Interviewer: The target is translation initiation factor 1 from Marseillevirus LCMAC202, or possibly one domain of it: MNTLNFTAKNPFNPVNIDEDDQKTYKLHLHVQQRNARQRITTLTGLPNTYDFKTLLKDIKKRYCCSGFVADDLKATDNRFNKLLQFTGDQRNSIAKYLVAQKVAEQKDITIHGY

The starting design is an 82-residue minibinder: MDYIEFLDFLDKEADNSKNDKKFEELLDELFDLFWKLLDKADDDDIDEETIQQLMALAIAAVKSKNVELIEKVKEMFEEFLN

Here is the predicted structure of the unmutated complex.
């Protein structure tokens, strides 16, 4: 009958599916050059209720980098007001990790250049 | 000032100080030390209030362009990292 919000669903979702519970987040990976030898990767888009400590610990161990979680002052949505930063250009490594851990699908991750 | 703004401030000041290699190098070292403080704080080893106080001292030292104050702040960062 009323199809407004439900017809916004992606057609690959079956009948009677709560899409918000099944969707991955729109994630963004940026890199910046800090100096001639050092780069920093920034991940945004995870909800602020996510277990950042576990995520950081695993990524830091797996890819031999350091990093932290901080407030994203550019965020306009309080549900997504955190960012993660890591040493090095970890964009591809983190994207693969997020897909492998079922945190996101590749289509929902945007890898930005310089 | 939050942490990302402070890190960006250090990078901007280092870029503005290309003619003073000693000062530029000190700012790069301060950046690395503050990054390590944030990394360590993620494991709950350093409380937030301490990091904020260290950051405020660093901001004042860098704005003063006083190499001795910046080196003292670096020593303070290093002490918390041990």
């Amino acid at each position: 009958m009323n199809t407004l919000n439900f017809t916004a669903k992606n057609p690959f979702n079956p009948v009677n599916i709560d899409e918000d519970d099944q969707k991955t987040y729109k994630l963004h990976l940026h890199v910046q050059q800090r100096n001639a030898r050092q780069r920093i990767t920034t991940l945004t888009g995870l909800p602020n209720t996510y277990d950042f400590k576990t995520l950081l610990k695993d990524i830091k161990k797996r890819y031999c980098c350091s990093g932290f979680v901080a407030d994203d002052l550019k965020a306009t949505d309080n549900r997504f007001n955190k960012l993660l930063q890591f040493t090095g250009d970890q964009r591809n490594s983190i994207a693969k990790y997020l897909v492998a851990q079922k945190v996101a699908e590749q289509k929902d991750i945007t890898i930005h250049g310089y | 000032m939050d942490y990302i703004e402070f890190l960006d401030f250090l990078d901007k000041e280092a870029d503005n100080s290309k003619n003073d290699k000693k000062f530029e190098e000190l700012l790069d070292e301060l950046f690395d030390l503050f990054w390590k403080l944030l990394d360590k704080a993620d494991d709950d080893d350093i409380d937030e209030e301490t990091i904020q106080q260290l950051m405020a001292l660093a901001i004042a030292a860098v704005k003063s362009k006083n190499v001795e104050l910046i080196e003292k702040v670096k020593e303070m960062f290093e002490e918390f990292l041990n």

Designer: The structures and binding outcomes discussed here all come from computational prediction, not measurement.

Interviewer: The first step puts arginine in place of the binder's Lys18. What happens?

Designer: Predicted affinity is essentially unchanged, so the starting design remains the reference, the best so far, on which each mutation is made. Position 18 lies in a loop, and neither positively charged side chain makes lasting contact with the target.

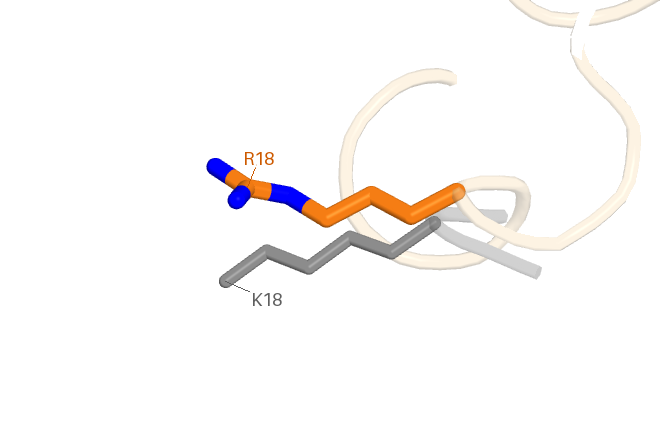
Arginine in place of Lys18, with the old side chain gray and the new one orange; target residues, blue in these close-ups, are too distant to appear here. The close-ups each come from a single predicted structure, whose polar contacts are dashed; the description keeps to bonds found in a majority of the models.

Interviewer: What about leucine in place of Phe31, in the binder's second helix?

Designer: It is predicted to bind about as well, and the reference stays. Phenylalanine rests against the target's Arg34, while leucine finds no consistent partner. Other contacts shuffle: the binder's Asp28, for example, trades its salt bridge with Arg34 for a hydrogen bond to the target's Asn35, and the binder's Tyr3 meets the target's Phe68. The gains may offset the losses.

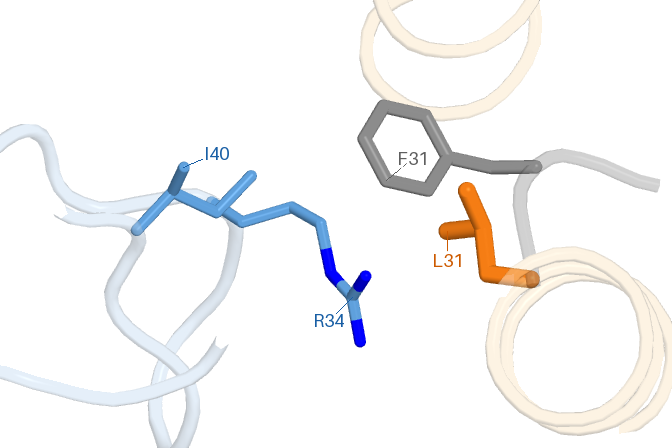
Leucine in place of Phe31, with the target's Arg34 and Ile40.

Interviewer: And asparagine in place of Asp32, next along that helix?

Designer: That is predicted to boost binding, and it becomes the reference. Aspartate forms a salt bridge with the target's Arg34, whereas neutral asparagine only grazes that residue and the target's Gln38. Meanwhile the binder's Asp11 settles against Arg34. Since the binder's Asp11 and Asp28 already pair with this arginine, removing another negative charge may relieve crowding among like charges.

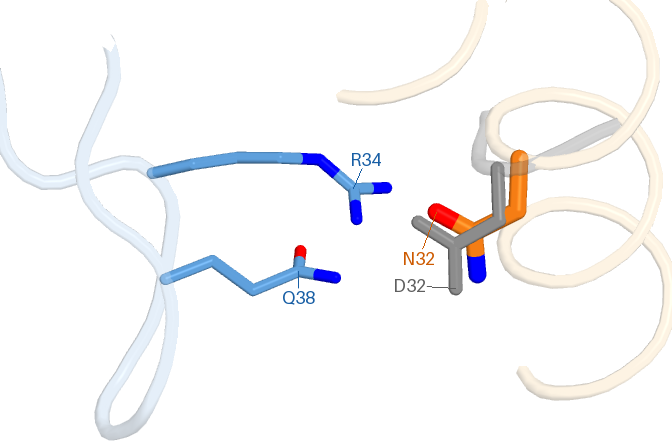
Asparagine in place of Asp32, with the target's Arg34 and Gln38.

Interviewer: With Asn32 carried forward, how does histidine in place of Leu7 fare?

Designer: Predicted affinity falls sharply, so leucine stays. From the binder's first helix, Leu7 lies against the target's Phe68, an exposed aromatic ring on a strand. With histidine, the complex cannot be modelled reliably. A polar, rigid ring is probably a poor substitute for leucine in this hydrophobic contact.

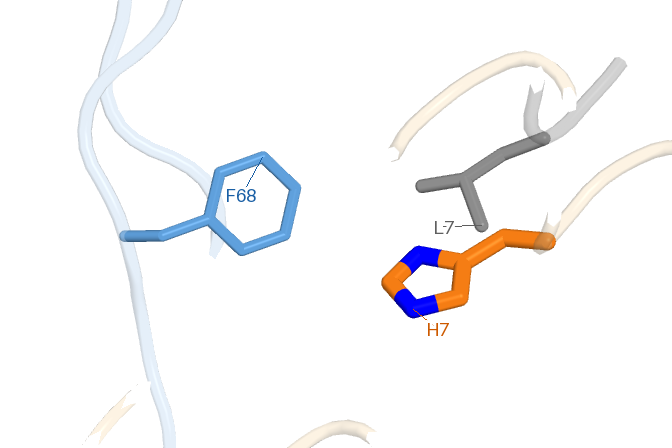
Histidine in place of Leu7, with the target's Phe68.

Interviewer: What does glutamine in place of Asp42 do, in the binder's second helix?

Designer: It is predicted to bind worse and is dropped. Aspartate only skims the target's Lys53 and Leu56, while glutamine leans on the target's Leu56 and Phe68. However, the binder's Trp35 loses its packing against the target's Ser66, and the binder's Asp39 loses its hydrogen bond to the backbone of the target's Gly67. The new contacts may come at the expense of better ones, and losing a negative charge near lysines could also cost something.

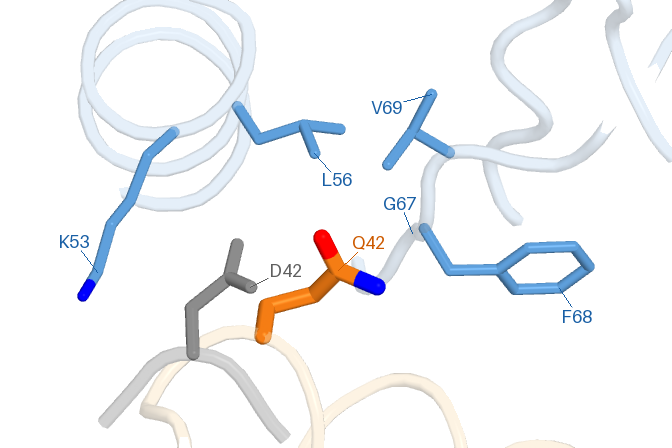
Glutamine in place of Asp42, with the target's Lys53, Leu56, Gly67, Phe68 and Val69.

Interviewer: Take serine in place of Asp39, on the same helix.

Designer: Predicted binding holds about level, and the reference keeps aspartate. Serine gives up the salt bridge to the target's Lys60 and the contact with the target's Ser66, but it hydrogen-bonds to Lys60 and to the backbone of the target's Gly67. Those hydrogen bonds seem to be enough without the charge.

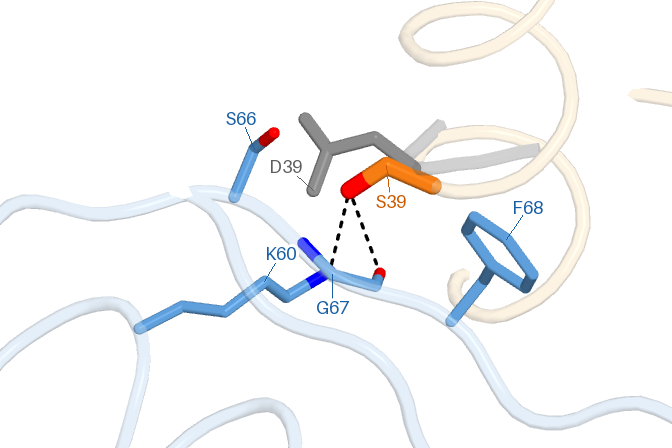
Serine in place of Asp39, with the target's Lys60, Ser66, Gly67 and Phe68.

Interviewer: Back at binder position 31, what about glutamate in place of Phe31?

Designer: This is predicted to diminish binding greatly, so phenylalanine remains. Where the ring lies against the target's Arg34, glutamate only brushes Arg34 and the target's Gln38, forming no salt bridge. The binder's Trp35 also loses its hydrogen bond to the target's Ser66, but that happens with leucine too. Since leucine is tolerated, I infer that the position needs hydrophobic character more than an aromatic ring.

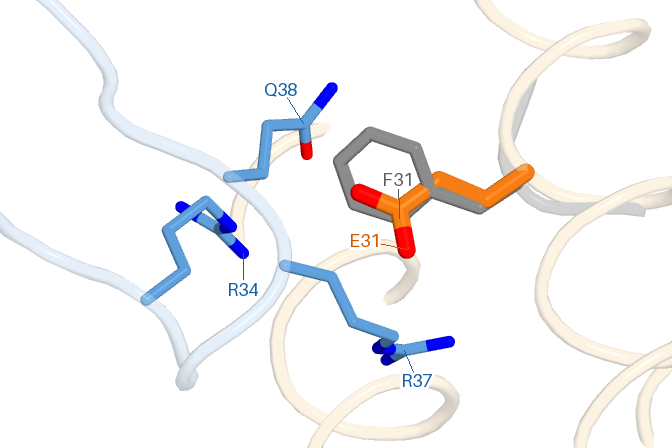
Glutamate in place of Phe31, with the old binder laid onto the new pose and the target's Arg34, Arg37 and Gln38.

Interviewer: And glutamate in place of Asp11, in the binder's first helix?

Designer: The variant is predicted to bind far worse and is set aside. Aspartate sits against the target's Arg34 and forms a salt bridge with it, while glutamate yields no trustworthy binding arrangement. The charge is identical, so the extra methylene group may put it in the wrong place.

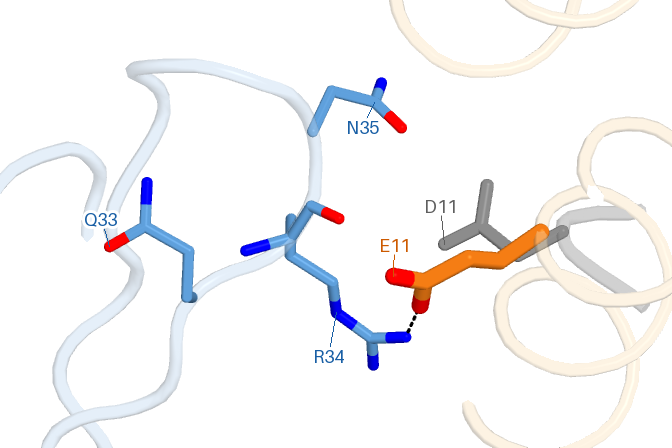
Glutamate in place of Asp11, with the target's Gln33, Arg34 and Asn35.

Interviewer: How does histidine in place of Asp28 turn out, in the binder's second helix?

Designer: Predicted affinity falls steeply, and Asp28 stays. Its salt bridge to the target's Arg34 is one that a mostly neutral histidine cannot reproduce, and the variant's placement on the target is uncertain. That bridge also disappears with Leu31 at no evident cost, so histidine's bulk may share the blame.

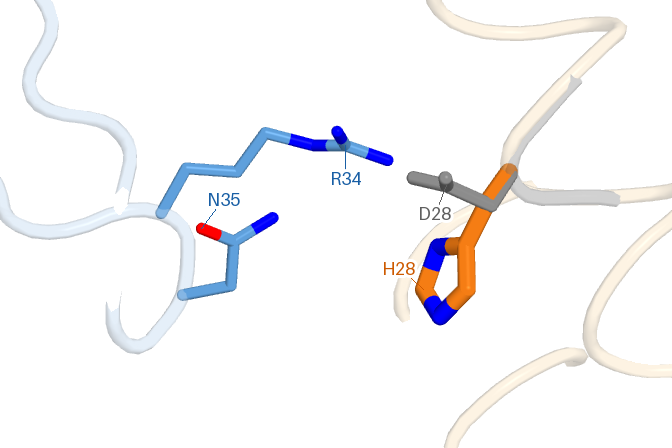
Histidine in place of Asp28, laid onto the earlier design's pose, with the target's Arg34 and Asn35.

Interviewer: Further along that helix, what about aspartate in place of Leu38?

Designer: It is predicted to bind much worse and is not kept. Like the binder's Leu7, Leu38 covers the target's Phe68. Aspartate leaves no dependable model of the complex, plausibly because a charged group would have to shed water to face a nonpolar ring, with little in return.

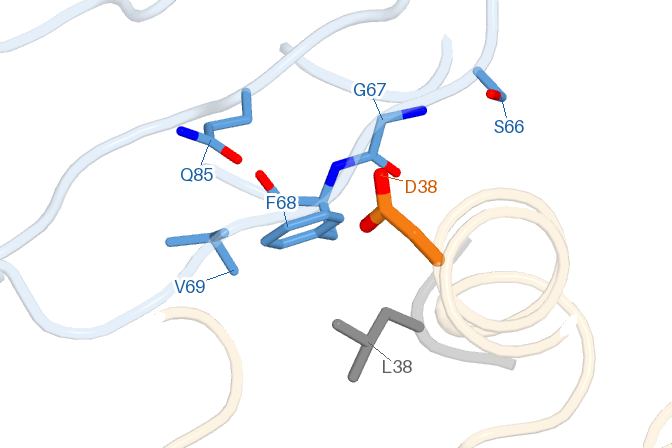
Aspartate in place of Leu38, laid onto the earlier design's pose, with the target's Ser66, Gly67, Phe68, Val69 and Gln85.

Interviewer: What comes of tryptophan in place of Asp2, in the loop at the binder's start?

Designer: A large fall in predicted affinity, so the reference stands. Aspartate touches the target's Leu73, also in a loop. Tryptophan might seem a natural partner for leucine, but the prediction settles on no convincing complex. Its large ring system may not fit this edge of the site.

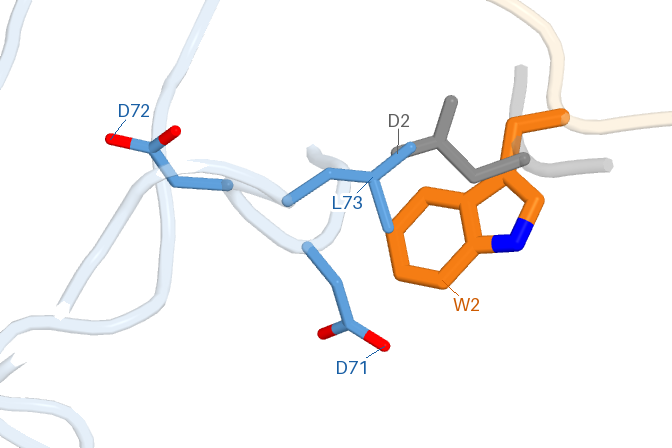
Tryptophan in place of Asp2, with the target's Asp71, Asp72 and Leu73.

Interviewer: Suppose glutamine goes in place of the binder's Asn32.

Designer: That is predicted to diminish binding severely, and asparagine is retained. Asparagine makes only glancing contact with the target's Arg34 and Gln38, yet with glutamine the binder's position becomes doubtful. Such light contacts don't explain the size of the loss. Both aspartate and asparagine do better, which hints that a short side chain suits this spot.

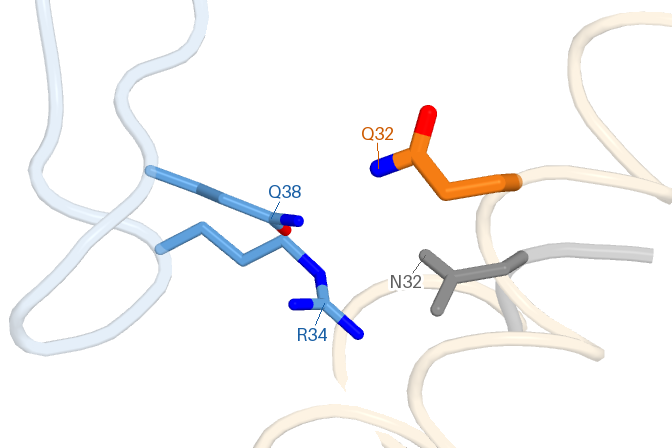
Glutamine in place of Asn32, with the target's Arg34 and Gln38.

Interviewer: And aspartate in place of Lys36, in the binder's second helix?

Designer: Predicted affinity rises, making this the new reference. Neither residue has a persistent contact with the target, so contacts offer no explanation. The target's binding face carries several lysines and arginines, and turning a positive charge negative may help from a distance.

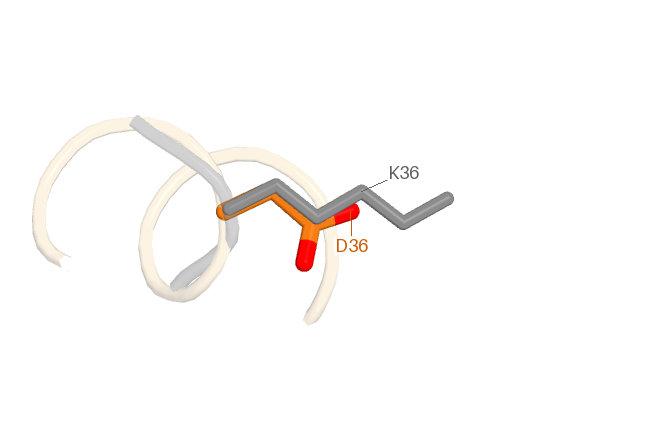
Aspartate in place of Lys36, with no target residue near enough to be drawn.

Interviewer: With Asn32 and Asp36 in the binder, what does methionine in place of Leu38 do?

Designer: It is predicted to bind worse, so leucine stays. Both side chains touch the target's Phe68, and the loss is milder than with aspartate. The position apparently needs a nonpolar residue, and branched leucine may fit the ring more snugly than flexible methionine.

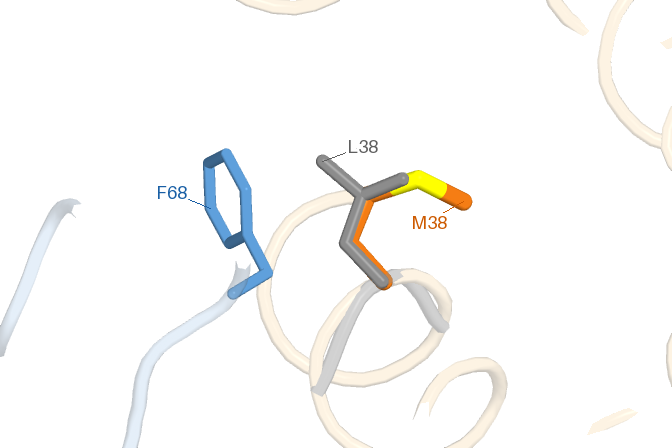
Methionine in place of Leu38, with the target's Phe68.

Interviewer: What about valine in place of Ile4, in the binder's first helix?

Designer: Predicted affinity hardly moves, and the reference keeps isoleucine. Ile4 reaches across the target's sheet to Phe68, Ala70, Leu83 and Gln85, while the shorter valine retains only Leu83. A smaller hydrophobic side chain seems sufficient, so a wide spread of contacts need not make a residue indispensable.

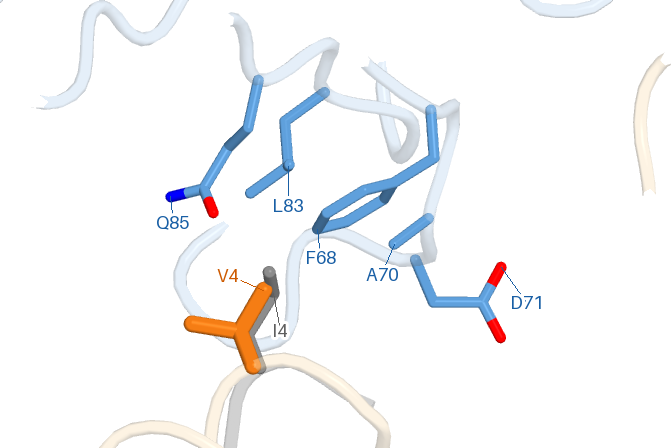
Valine in place of Ile4, with the target's Phe68, Ala70, Asp71, Leu83 and Gln85.

Interviewer: And alanine in place of the binder's Asp11?

Designer: Alanine is predicted to diminish binding and is not carried forward. It loses the salt bridge and scarcely reaches the target's Arg34. The binder's Asp8 gains a hydrogen bond to the target's Gln32, but the binder's Asp39 loses its contacts with the target's Ser66 and Gly67. Taken with the larger loss for glutamate, this suggests that position 11 needs both the charge and the short reach of aspartate.

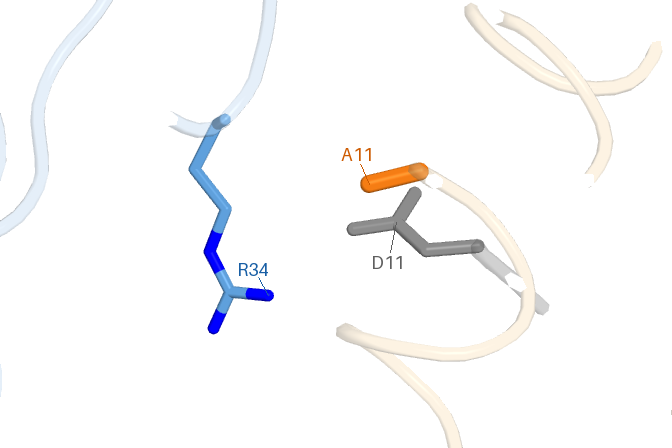
Alanine in place of Asp11, with the target's Arg34.

Interviewer: How about asparagine in place of the binder's Asp2?

Designer: This is predicted to bind better and becomes the reference. Asparagine keeps the contact with the target's Leu73 and adds a hydrogen bond to the backbone of the target's Asp71. Elsewhere, the binder's Asp42 now rests against the target's Leu56. An amide can donate a hydrogen bond, which aspartate cannot, and it removes a negative charge near an acidic stretch of the target, all without tryptophan's bulk.

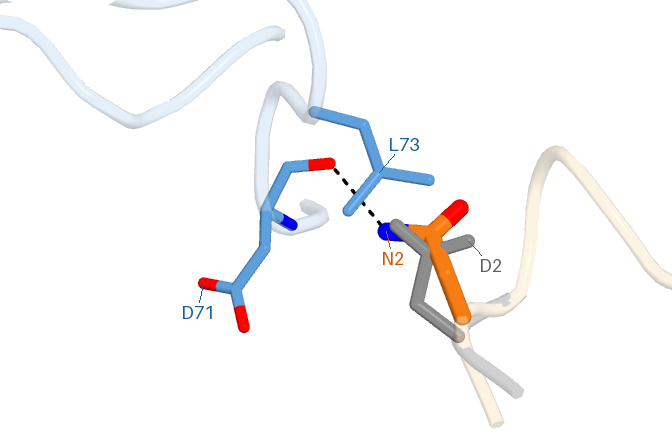
Asparagine in place of Asp2, with the target's Asp71 and Leu73.

Interviewer: Which design is best overall?

Designer: The one carrying Asn2, Asn32 and Asp36. It is predicted to bind far better than the starting design, and its interface is modelled with confidence. Its sequence is: MNYIEFLDFLDKEADNSKNDKKFEELLDELFNLFWDLLDKADDDDIDEETIQQLMALAIAAVKSKNVELIEKVKEMFEEFLN

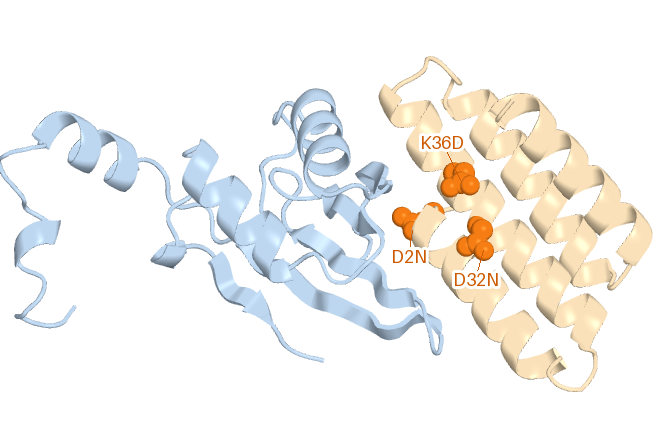
The final complex, with the target pale blue, the binder pale orange and the side chains that differ from the start as orange spheres.

Interviewer: So what does this target want from a binder?

Designer: The predictions favor a hydrophobic cover for the target's Phe68, with leucine at binder positions 7 and 38 and isoleucine or valine nearby at 4. The binder's Trp35 stretches over the target's Ile40, Ser66 to Phe68, and Gln85 to Thr87, and hydrogen-bonds to Ser66. It looks central, though no mutation tests it.

Around the target's Arg34, they favor aspartate at binder positions 11 and 28, phenylalanine or leucine at 31, and short, neutral asparagine at 32. The target's Lys60 pairs with the binder's Asp39, Asp42 and Asp43 in the final model, though serine also serves at 39. Aspartate is preferred to lysine at binder position 36, and asparagine at 2 suits the backbone of the target's Asp71.

The predictions argue against histidine at binder positions 7 and 28, negative charge at 31 or 38, tryptophan at 2, and glutamine at 42. They also warn against lengthening the side chain at 11 or 32, where a single extra methylene group brings a large predicted loss.